Reshaping an antibody against a DUF4287 protein

The surface this antibody covers is mostly helical, with a few loop residues alongside, and it mixes histidines, charged side chains and hydrophobic patches. It belongs to a DUF4287 domain-containing protein from Actinomycetes. All structures and outcomes here are computed predictions, not laboratory measurements.

The target sequence: MGLNHSEETHKRLVEKVPECTGREMTEWFKLMNDGPSFSRFDDRVRWLSSEYALAHGHATAIVHEYDLVKAHRRMG

The starting antibody Fv: VH: QVQLQESGPGLVKPSQTLSLTCSFSGFSLNEDVLGIGWIRQPSGKGLEWLAYISSSDDKAYNPSLKSRLTISKDTSKNQVSLKITSVTAADTAVYFCARSYFDILDYWGQGTLVTVSS VL: DIQMTQSTSSLSASVGDRVTITCRASQRVNGAVAWYQQKPGKAVKLLIYYADDLESGVPSRFSGSGSGTDYTLTISSLQQEDFATYFCQQDFNTPFTFGQGTKLEIK

Here is the predicted structure of the unmutated complex.
Amino acid sequence: MGLNHSEETHKRLVEKVPECTGREMTEWFKLMNDGPSFSRFDDRVRWLSSEYALAHGHATAIVHEYDLVKAHRRMG
Amino acid sequence: QVQLQESGPGLVKPSQTLSLTCSFSGFSLNEDVLGIGWIRQPSGKGLEWLAYISSSDDKAYNPSLKSRLTISKDTSKNQVSLKITSVTAADTAVYFCARSYFDILDYWGQGTLVTVSS
Amino acid sequence: DIQMTQSTSSLSASVGDRVTITCRASQRVNGAVAWYQQKPGKAVKLLIYYADDLESGVPSRFSGSGSGTDYTLTISSLQQEDFATYFCQQDFNTPFTFGQGTKLEIK
């Protein structure tokens, strides 16, 4: 019941990342691949937000999507 | 359905520690993008953000109260607690907890009144 | 810290009016602004997130807009149930500060 609107919120936030940040998600993923190796989710969020002056929620969405893509590659 | 409920002591004497608990249901802190935030509102005044804790145990505090605040979670009980040390009358307020989802406070508790009085 | 300023503390209006409430950030917040509605005895309700996205279940007469430092909440045709206090909040970085609130009252 309430979890479906949370999926909508996630989708809309991810869709806003390119226009609000000036980079496509694939560009952000490349920057993360080439960037420092932090193991913790929150350390990677803080690195992105401070390095590129991103809103905390946009940085969170980028790291979250990055981890989903990497988890999918591992499975298959 | 997502629900949050605050519980607290109602009345606290000055200089004591105020302990608050947020109990929630309909979700758990099992995704990195989820968290719990604490907000307070003195009578007739605005909302003041106090602190958050994320599912991965990242924490942040309002710098104006930082030395007095401690936030913690018990994931297995679906509870988050906030402690405020050395309280004064300025800490009299309604205290809310809210679910954070990508930093958006999408569900709030009803609030619990705490009065600091000698 | 980022300050959020709602310069109008109260606003009187009639049912059917178009109402605009403004909020100014002390620095650019890249659209990381949310709007909340508070009524006595009710849980605080999220209306708008990230400047202009309408929360599920919120009536379409509510809308948000803005960029940079200036953000607005608009109610296109005020209803009786919309008399409440409205708060903006930035969620750009911590502390995630709120505006002072704007109380919308019956004229």
């Amino acid at each position: 019941m309430g979890l479906n609107h949370s999926e909508e919120t996630h989708k809309r936030l991810v869709e806003k990342v390119p226009e609000c940040t000036g980079r496509e998600m694939t560009e952000w993923f490349k920057l993360m691949n080439d960037g420092p190796s932090f193991s913790r989710f929150d350390d990677r969020v803080r690195w992105l937000s401070s390095e590129y002056a991103l809103a905390h929620g946009h940085a969170t969405a980028i790291v979250h999507e990055y981890d989903l893509v990497k988890a999918h590659r591992r499975m298959g | 359905q997502v629900q949050l409920q605050e519980s607290g002591p109602g009345l606290v004497k000055p200089s004591q520690t105020l302990s608050l608990t947020c109990s929630f249901s309909g979700f758990s802190l099992n995704e990195d993008v989820l968290g719990i935030g604490w907000i307070r509102q003195p009578s007739g005044k605005g909302l003041e953000w106090l602190a958050y804790i994320s599912s991965s145990d990242d924490k942040a505090y309002n710098p104006s109260l930082k030395s007095r605040l401690t936030i913690s979670k018990d994931t297995s009980k679906n509870q988050v607690s906030l402690k405020i040390t050395s309280v004064t009358a300025a800490d009299t307020a309604v205290y809310f907890c809210a679910r954070s989802y990508f930093d958006i406070l999408d569900y709030w508790g009803q609030g619990t009144l705490v009065t600091v009085s000698s | 810290d980022i300050q959020m300023t709602q310069s109008t503390s109260s606003l009187s209006a009639s049912v059917g009016d178009r109402v605009t409430i403004t909020c100014r950030a002390s620095q650019r917040v890249n659209g990381a602004v949310a709007w909340y509605q508070q009524k006595p005895g009710k849980a605080v309700k999220l209306l708008i997130y990230y400047a202009d996205d309408l929360e599920s279940g919120v009536p379409s007469r509510f809308s948000g807009s803005g960029s940079g430092t200036d953000y607005t909440l608009t109610i296109s045709s005020l209803q009786q149930e919309d008399f409440a206090t409205y708060f903006c909040q930035q969620d750009f970085n911590t502390p995630f500060t709120f505006g002072q609130g704007t109380k919308l009252e019956i004229k």

Residues are numbered sequentially along each chain, without an antibody numbering scheme. Each trial makes its swaps in the parent, the best design so far, and is judged against it.

1. Is heavy-chain Ser54→Glu / light-chain Tyr49→Ser worth making? Probably not; binding is predicted to fall sharply. In the parent, heavy-chain Ser54 only grazes target Asp42, while light-chain Tyr49 rests against target Thr9 and Arg12. The variant cannot be placed reliably on the target, so its contacts are unknown. Putting an acid near an acid could hurt, as could removing an aromatic ring, but the effects cannot be separated.

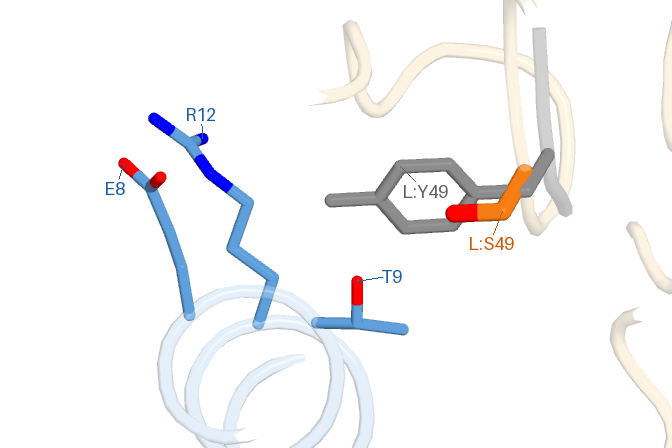
Light-chain Tyr49→Ser beside target Glu8, Thr9 and Arg12, with the old side chain gray, the new one orange and target residues blue. Each close-up shows one of several predicted models, with close polar atoms joined by dashes; a bond that most other predictions lack is treated as absent in the text.

2. True or false: heavy-chain Phe102→Ile would boost affinity? False; predicted affinity drops steeply. This CDR-H3 phenylalanine lies against target His10, Leu13, Thr60, Ala61 and His64, bridging two helical stretches. Isoleucine reaches only target Leu13, Gly57 and Thr60. Other binder residues pick up contacts, but these apparently cannot replace a broad, flat ring.

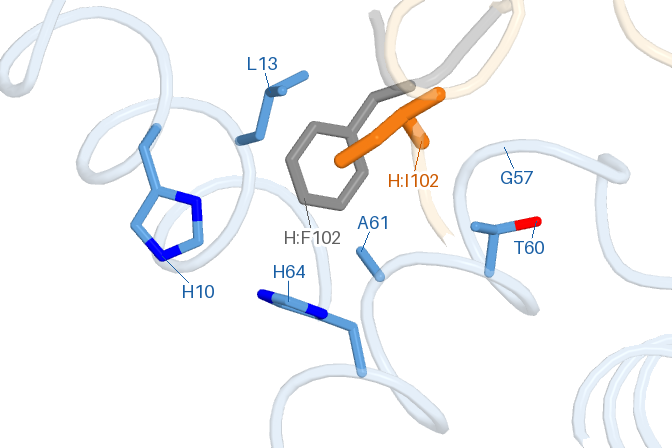
Heavy-chain Phe102→Ile with target His10, Leu13, Gly57, Thr60, Ala61 and His64.

3. If we introduce heavy-chain Asp32→Pro, should the binder improve? Yes, stronger binding is expected. Both residues touch target Phe41 from CDR-H1, but aspartate also holds a negative charge near target Asp67. Proline probably relieves that repulsion and may steady the loop. This design becomes the parent.

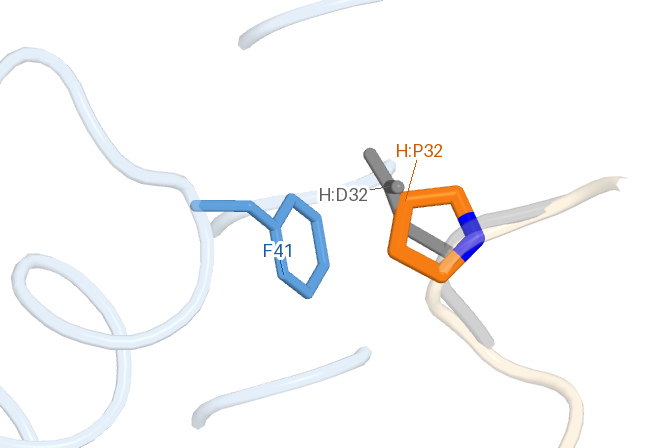
Heavy-chain Asp32→Pro beside target Phe41.

4. Is there any reason to worry about heavy-chain Ser56→Glu? Yes, binding is predicted to worsen greatly. This CDR-H2 serine hydrogen-bonds to target Asp42 and, through its backbone, to target Arg40. Here glutamate loses both bonds and leans on target Phe41, while heavy-chain Pro32 trades that ring for target His64. The lost bonds are a plausible cause, and serine stays.

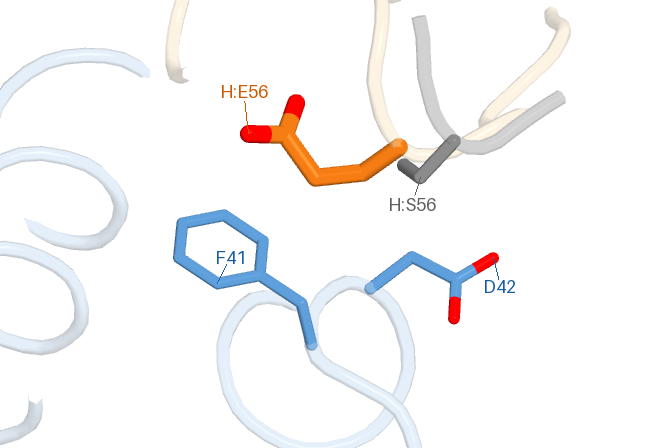
Heavy-chain Ser56→Glu with target Phe41 and Asp42.

5. If the binder carried heavy-chain Pro32→Trp, would it bind more strongly? No, modelled binding is far weaker. Tryptophan meets target Phe41 just as proline does, and light-chain Tyr49 gains contact with target Arg12, so the contacts do not explain the decline. The added bulk or the loss of proline's rigidity may be responsible.

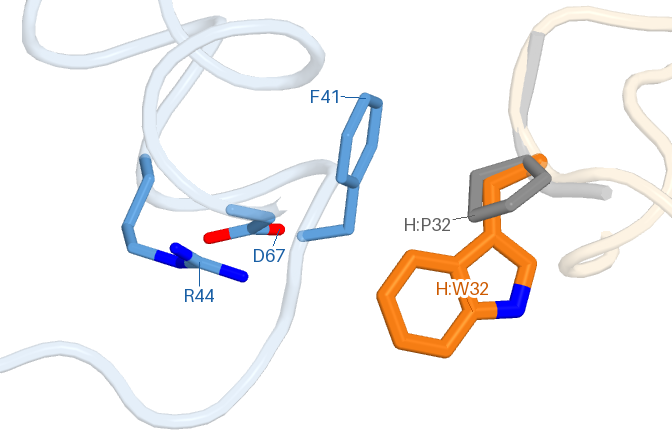
Heavy-chain Pro32→Trp with target Phe41, Arg44 and Asp67.

6. Is heavy-chain Phe102→His / light-chain Asp53→Leu worth a try? Probably, yes; a gain in binding is predicted. Histidine preserves the ring's packing and adds hydrogen bonds to target His10 and Thr60, polar neighbors that suit its nitrogens. In CDR-L2, leucine gives up salt bridges to target Arg12 and Lys16 and lies against those long side chains. Light-chain Tyr49 also gains a hydrogen bond to target Arg12, and light-chain Tyr50 gains one to the backbone of target Gly57. Neither swap can be credited alone, and both enter the parent.

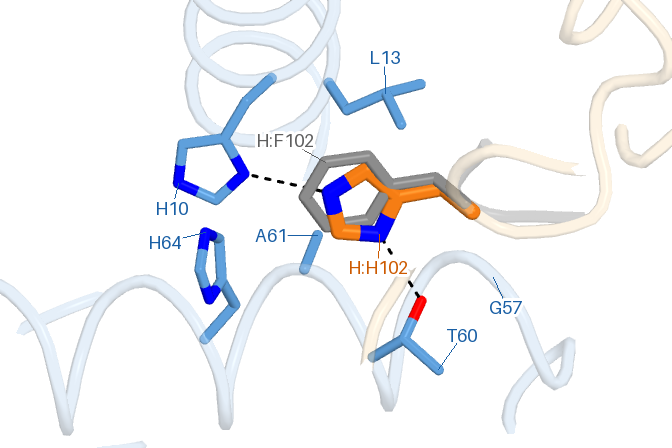
Heavy-chain Phe102→His with target His10, Leu13, Gly57, Thr60, Ala61 and His64.

7. True or false: light-chain Leu54→Gln would raise affinity? False; computed affinity stays about level. Either residue hydrogen-bonds to target Arg12 through its own backbone, which probably makes the side chain unimportant. The parent keeps leucine.

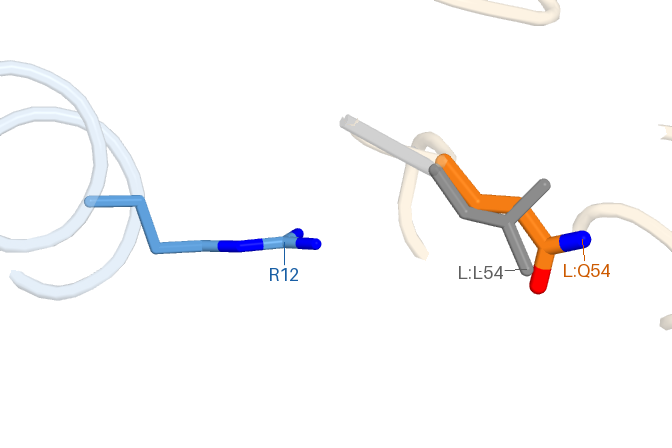
Light-chain Leu54→Gln beside target Arg12.

8. Should we expect an improvement from light-chain Phe92→Trp? No, expect binding to decline. This CDR-L3 phenylalanine covers target Leu54 and Ala55 and shares a backbone-to-backbone hydrogen bond with target His56. Tryptophan keeps all this and reaches target Ala53, but light-chain Tyr50 loses its bond to target Gly57. The larger ring may disturb the surrounding fit.

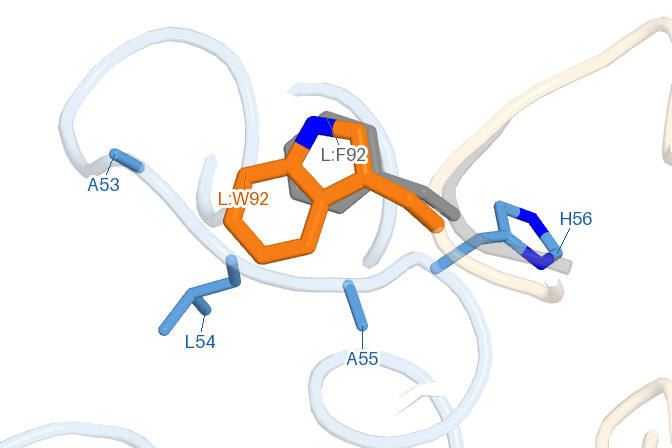
Light-chain Phe92→Trp with target Ala53, Leu54, Ala55 and His56.

9. Is there any reason to worry about light-chain Leu54→Asn? No, it seems to leave predicted binding alone. The backbone hydrogen bond to target Arg12 survives again, supporting the idea that the main chain does the work here. With nothing gained, the parent stands.

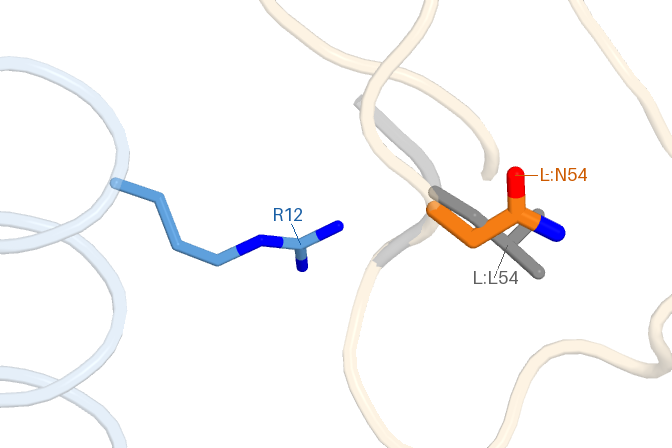
Light-chain Leu54→Asn beside target Arg12.

10. Would binding strengthen if the binder carried light-chain Leu53→Arg? No, it is predicted to weaken severely. Arginine still lies against target Arg12 and Lys16, but brings a positive charge to an already positive patch. Repulsion is a likely explanation, and light-chain Tyr49 also loses its hydrogen bond to target Arg12.

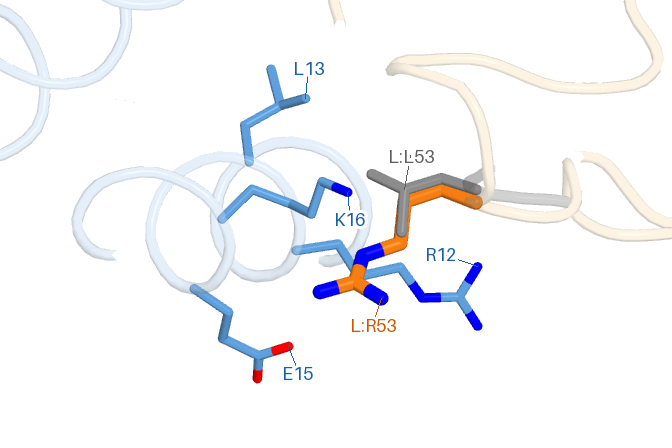
Light-chain Leu53→Arg with target Arg12, Leu13, Glu15 and Lys16.

11. Is heavy-chain Ile104→Val worth making? Not for binding; no real change is expected. Isoleucine touches target Leu13 from CDR-H3, whereas the shorter valine finds no lasting contact. The bond from light-chain Tyr50 to target Gly57 disappears too, suggesting that neither interaction is essential. The parent is unchanged.

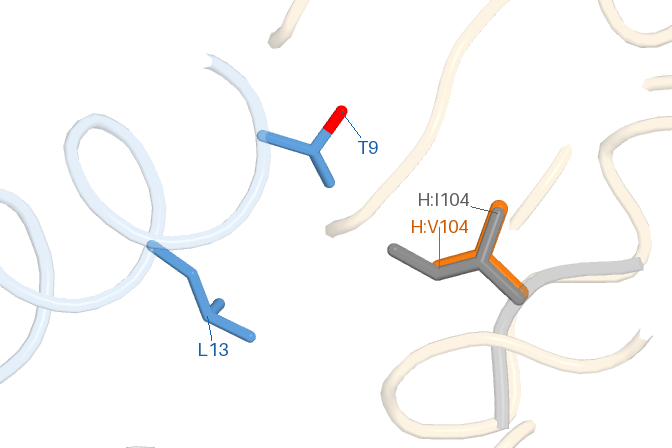
Heavy-chain Ile104→Val with target Thr9 and Leu13.

12. True or false: light-chain Tyr50→Leu would boost affinity? False; predicted affinity goes down. This CDR-L2 tyrosine spans target Leu13, Gly57 and His58, with hydrogen bonds to target Lys16 and Gly57. Leucine touches only target Leu13 and Lys16 and makes neither bond. It is hydrophobic, but seems to lack the reach to join the two helical stretches.

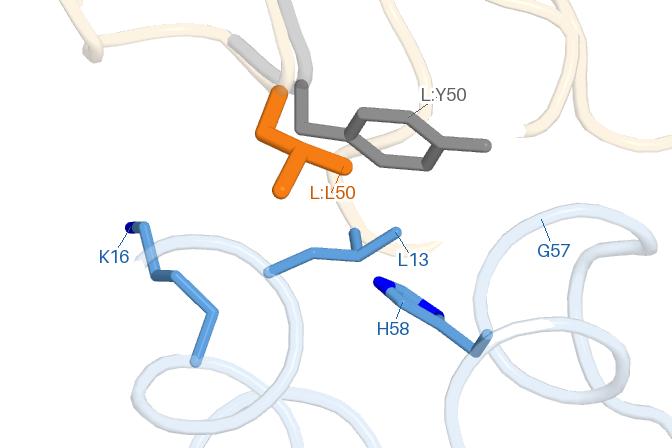
Light-chain Tyr50→Leu with target Leu13, Lys16, Gly57 and His58.

13. If we introduce light-chain Phe92→His, should the binder improve? No, expect no meaningful change. Histidine lets go of target Leu54 but stays against target Ala55, adds a hydrogen bond to that residue's backbone and retains the backbone bond with target His56. The polar gain may offset the lost packing. Phenylalanine remains in the parent.

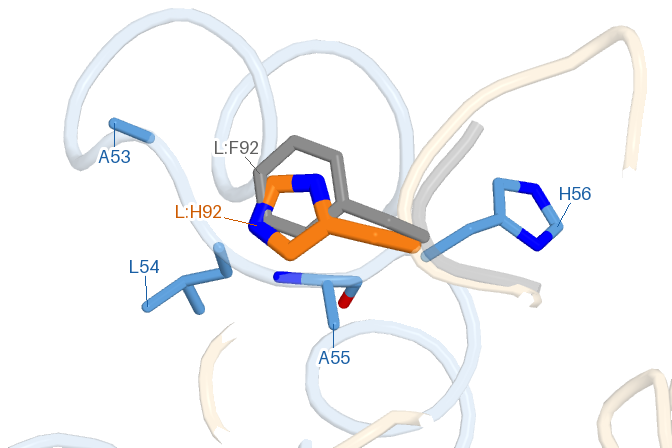
Light-chain Phe92→His with target Ala53, Leu54, Ala55 and His56.

14. Is there any reason to worry about light-chain Phe92→Pro? Yes, binding is predicted to be much worse. Proline keeps the contact with target Ala55 and the backbone bond with target His56. Like histidine it loses target Leu54, but it offers no new hydrogen bond of its own. The missing aromatic ring, or a constraint on the loop's shape, may account for the size of the drop.

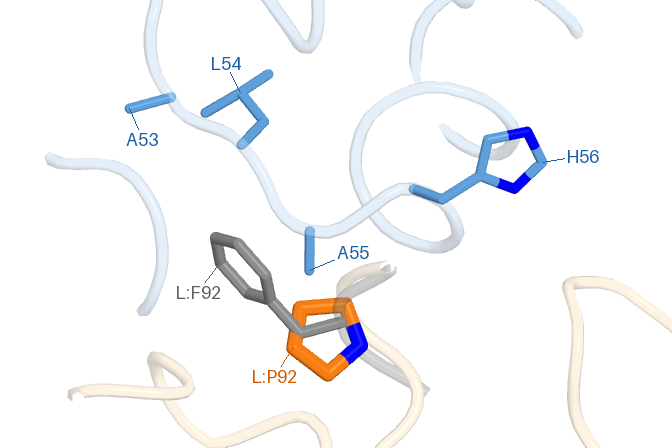
Light-chain Phe92→Pro with target Ala53, Leu54, Ala55 and His56.

15. If the binder carried heavy-chain Asp103→Gly, would it bind more strongly? Yes, modelled binding gets stronger. Aspartate sits against target His56 and hydrogen-bonds to it and to the backbone of target Gly57, while glycine merely brushes that histidine. Meanwhile light-chain Phe92 gains contact with target Ala53, and light-chain Phe96 with target His56. Removing the side chain may let these rings settle closer, or spare the cost of burying a charge. Glycine joins the parent.

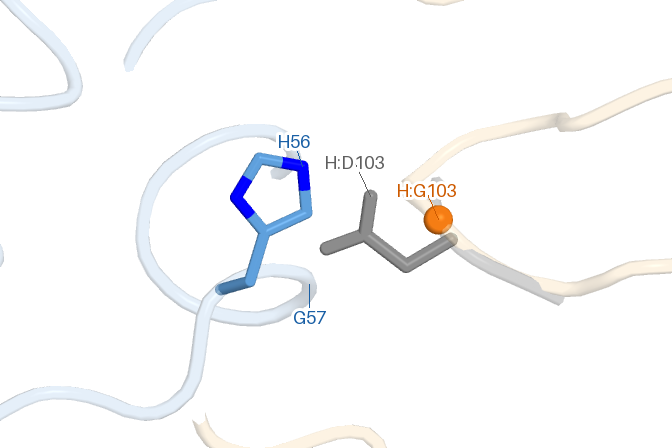
Heavy-chain Asp103→Gly with target His56 and Gly57.

16. Is heavy-chain Glu31→Ser / heavy-chain Ser56→Glu worth a try? Not for binding; the prediction is about the same. Position 31 hardly reaches target His64 with either residue. Unlike in trial 4, heavy-chain Glu56 keeps the backbone bond to target Arg40 and hydrogen-bonds to the backbones of target Phe41 and Asp42, nestling against all three. That may offset having its charge near target Asp42. Both the parent and the companion swap differ from trial 4, so the cause of this tolerance is unclear. Neither swap is kept.

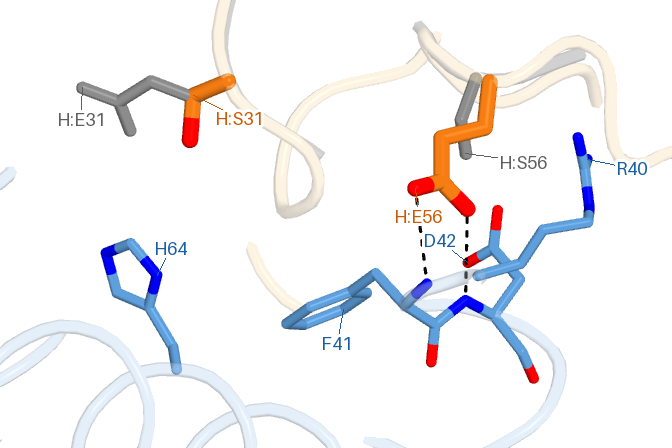
Heavy-chain Glu31→Ser / Ser56→Glu with target Arg40, Phe41, Asp42 and His64.

The best design is the one from trial 15, carrying heavy-chain Asp32→Pro / Phe102→His / Asp103→Gly and light-chain Asp53→Leu. It is predicted to bind far better than the starting antibody.

Its sequence: VH: QVQLQESGPGLVKPSQTLSLTCSFSGFSLNEPVLGIGWIRQPSGKGLEWLAYISSSDDKAYNPSLKSRLTISKDTSKNQVSLKITSVTAADTAVYFCARSYHGILDYWGQGTLVTVSS VL: DIQMTQSTSSLSASVGDRVTITCRASQRVNGAVAWYQQKPGKAVKLLIYYADLLESGVPSRFSGSGSGTDYTLTISSLQQEDFATYFCQQDFNTPFTFGQGTKLEIK

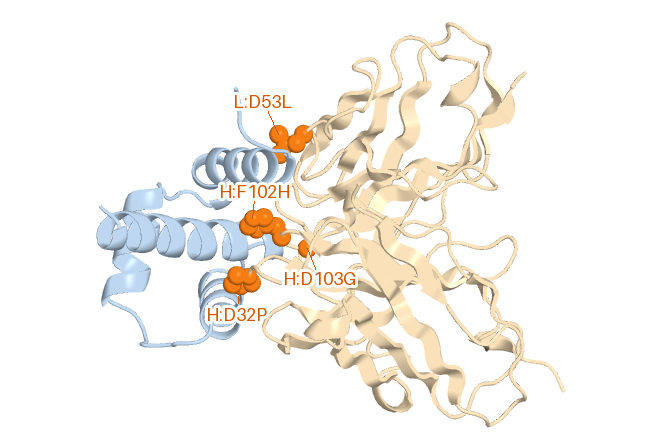
The final complex, with the target pale blue, the binder pale orange and side chains that differ from the start as orange spheres.

So what does this target want? The predictions favor flat rings across its helices: histidine or phenylalanine at heavy-chain 102, and tyrosine at light-chain 50. Branched aliphatic replacements do worse at both. Against the loop at target Leu54 and Ala55, they favor a single aromatic ring at light-chain 92 over tryptophan or proline.

Around those anchors, they favor compact residues: proline at heavy-chain 32, glycine at heavy-chain 103 and, as the safer choice, hydrogen-bonding serine at heavy-chain 56. Leucine suits light-chain 53, at least alongside heavy-chain His102, while light-chain 54 makes its contact through the backbone and tolerates polar replacements. The predictions argue against a positive charge beside target Arg12 and Lys16, and against aspartate or bulky tryptophan at heavy-chain 32, near target Phe41 and Asp67.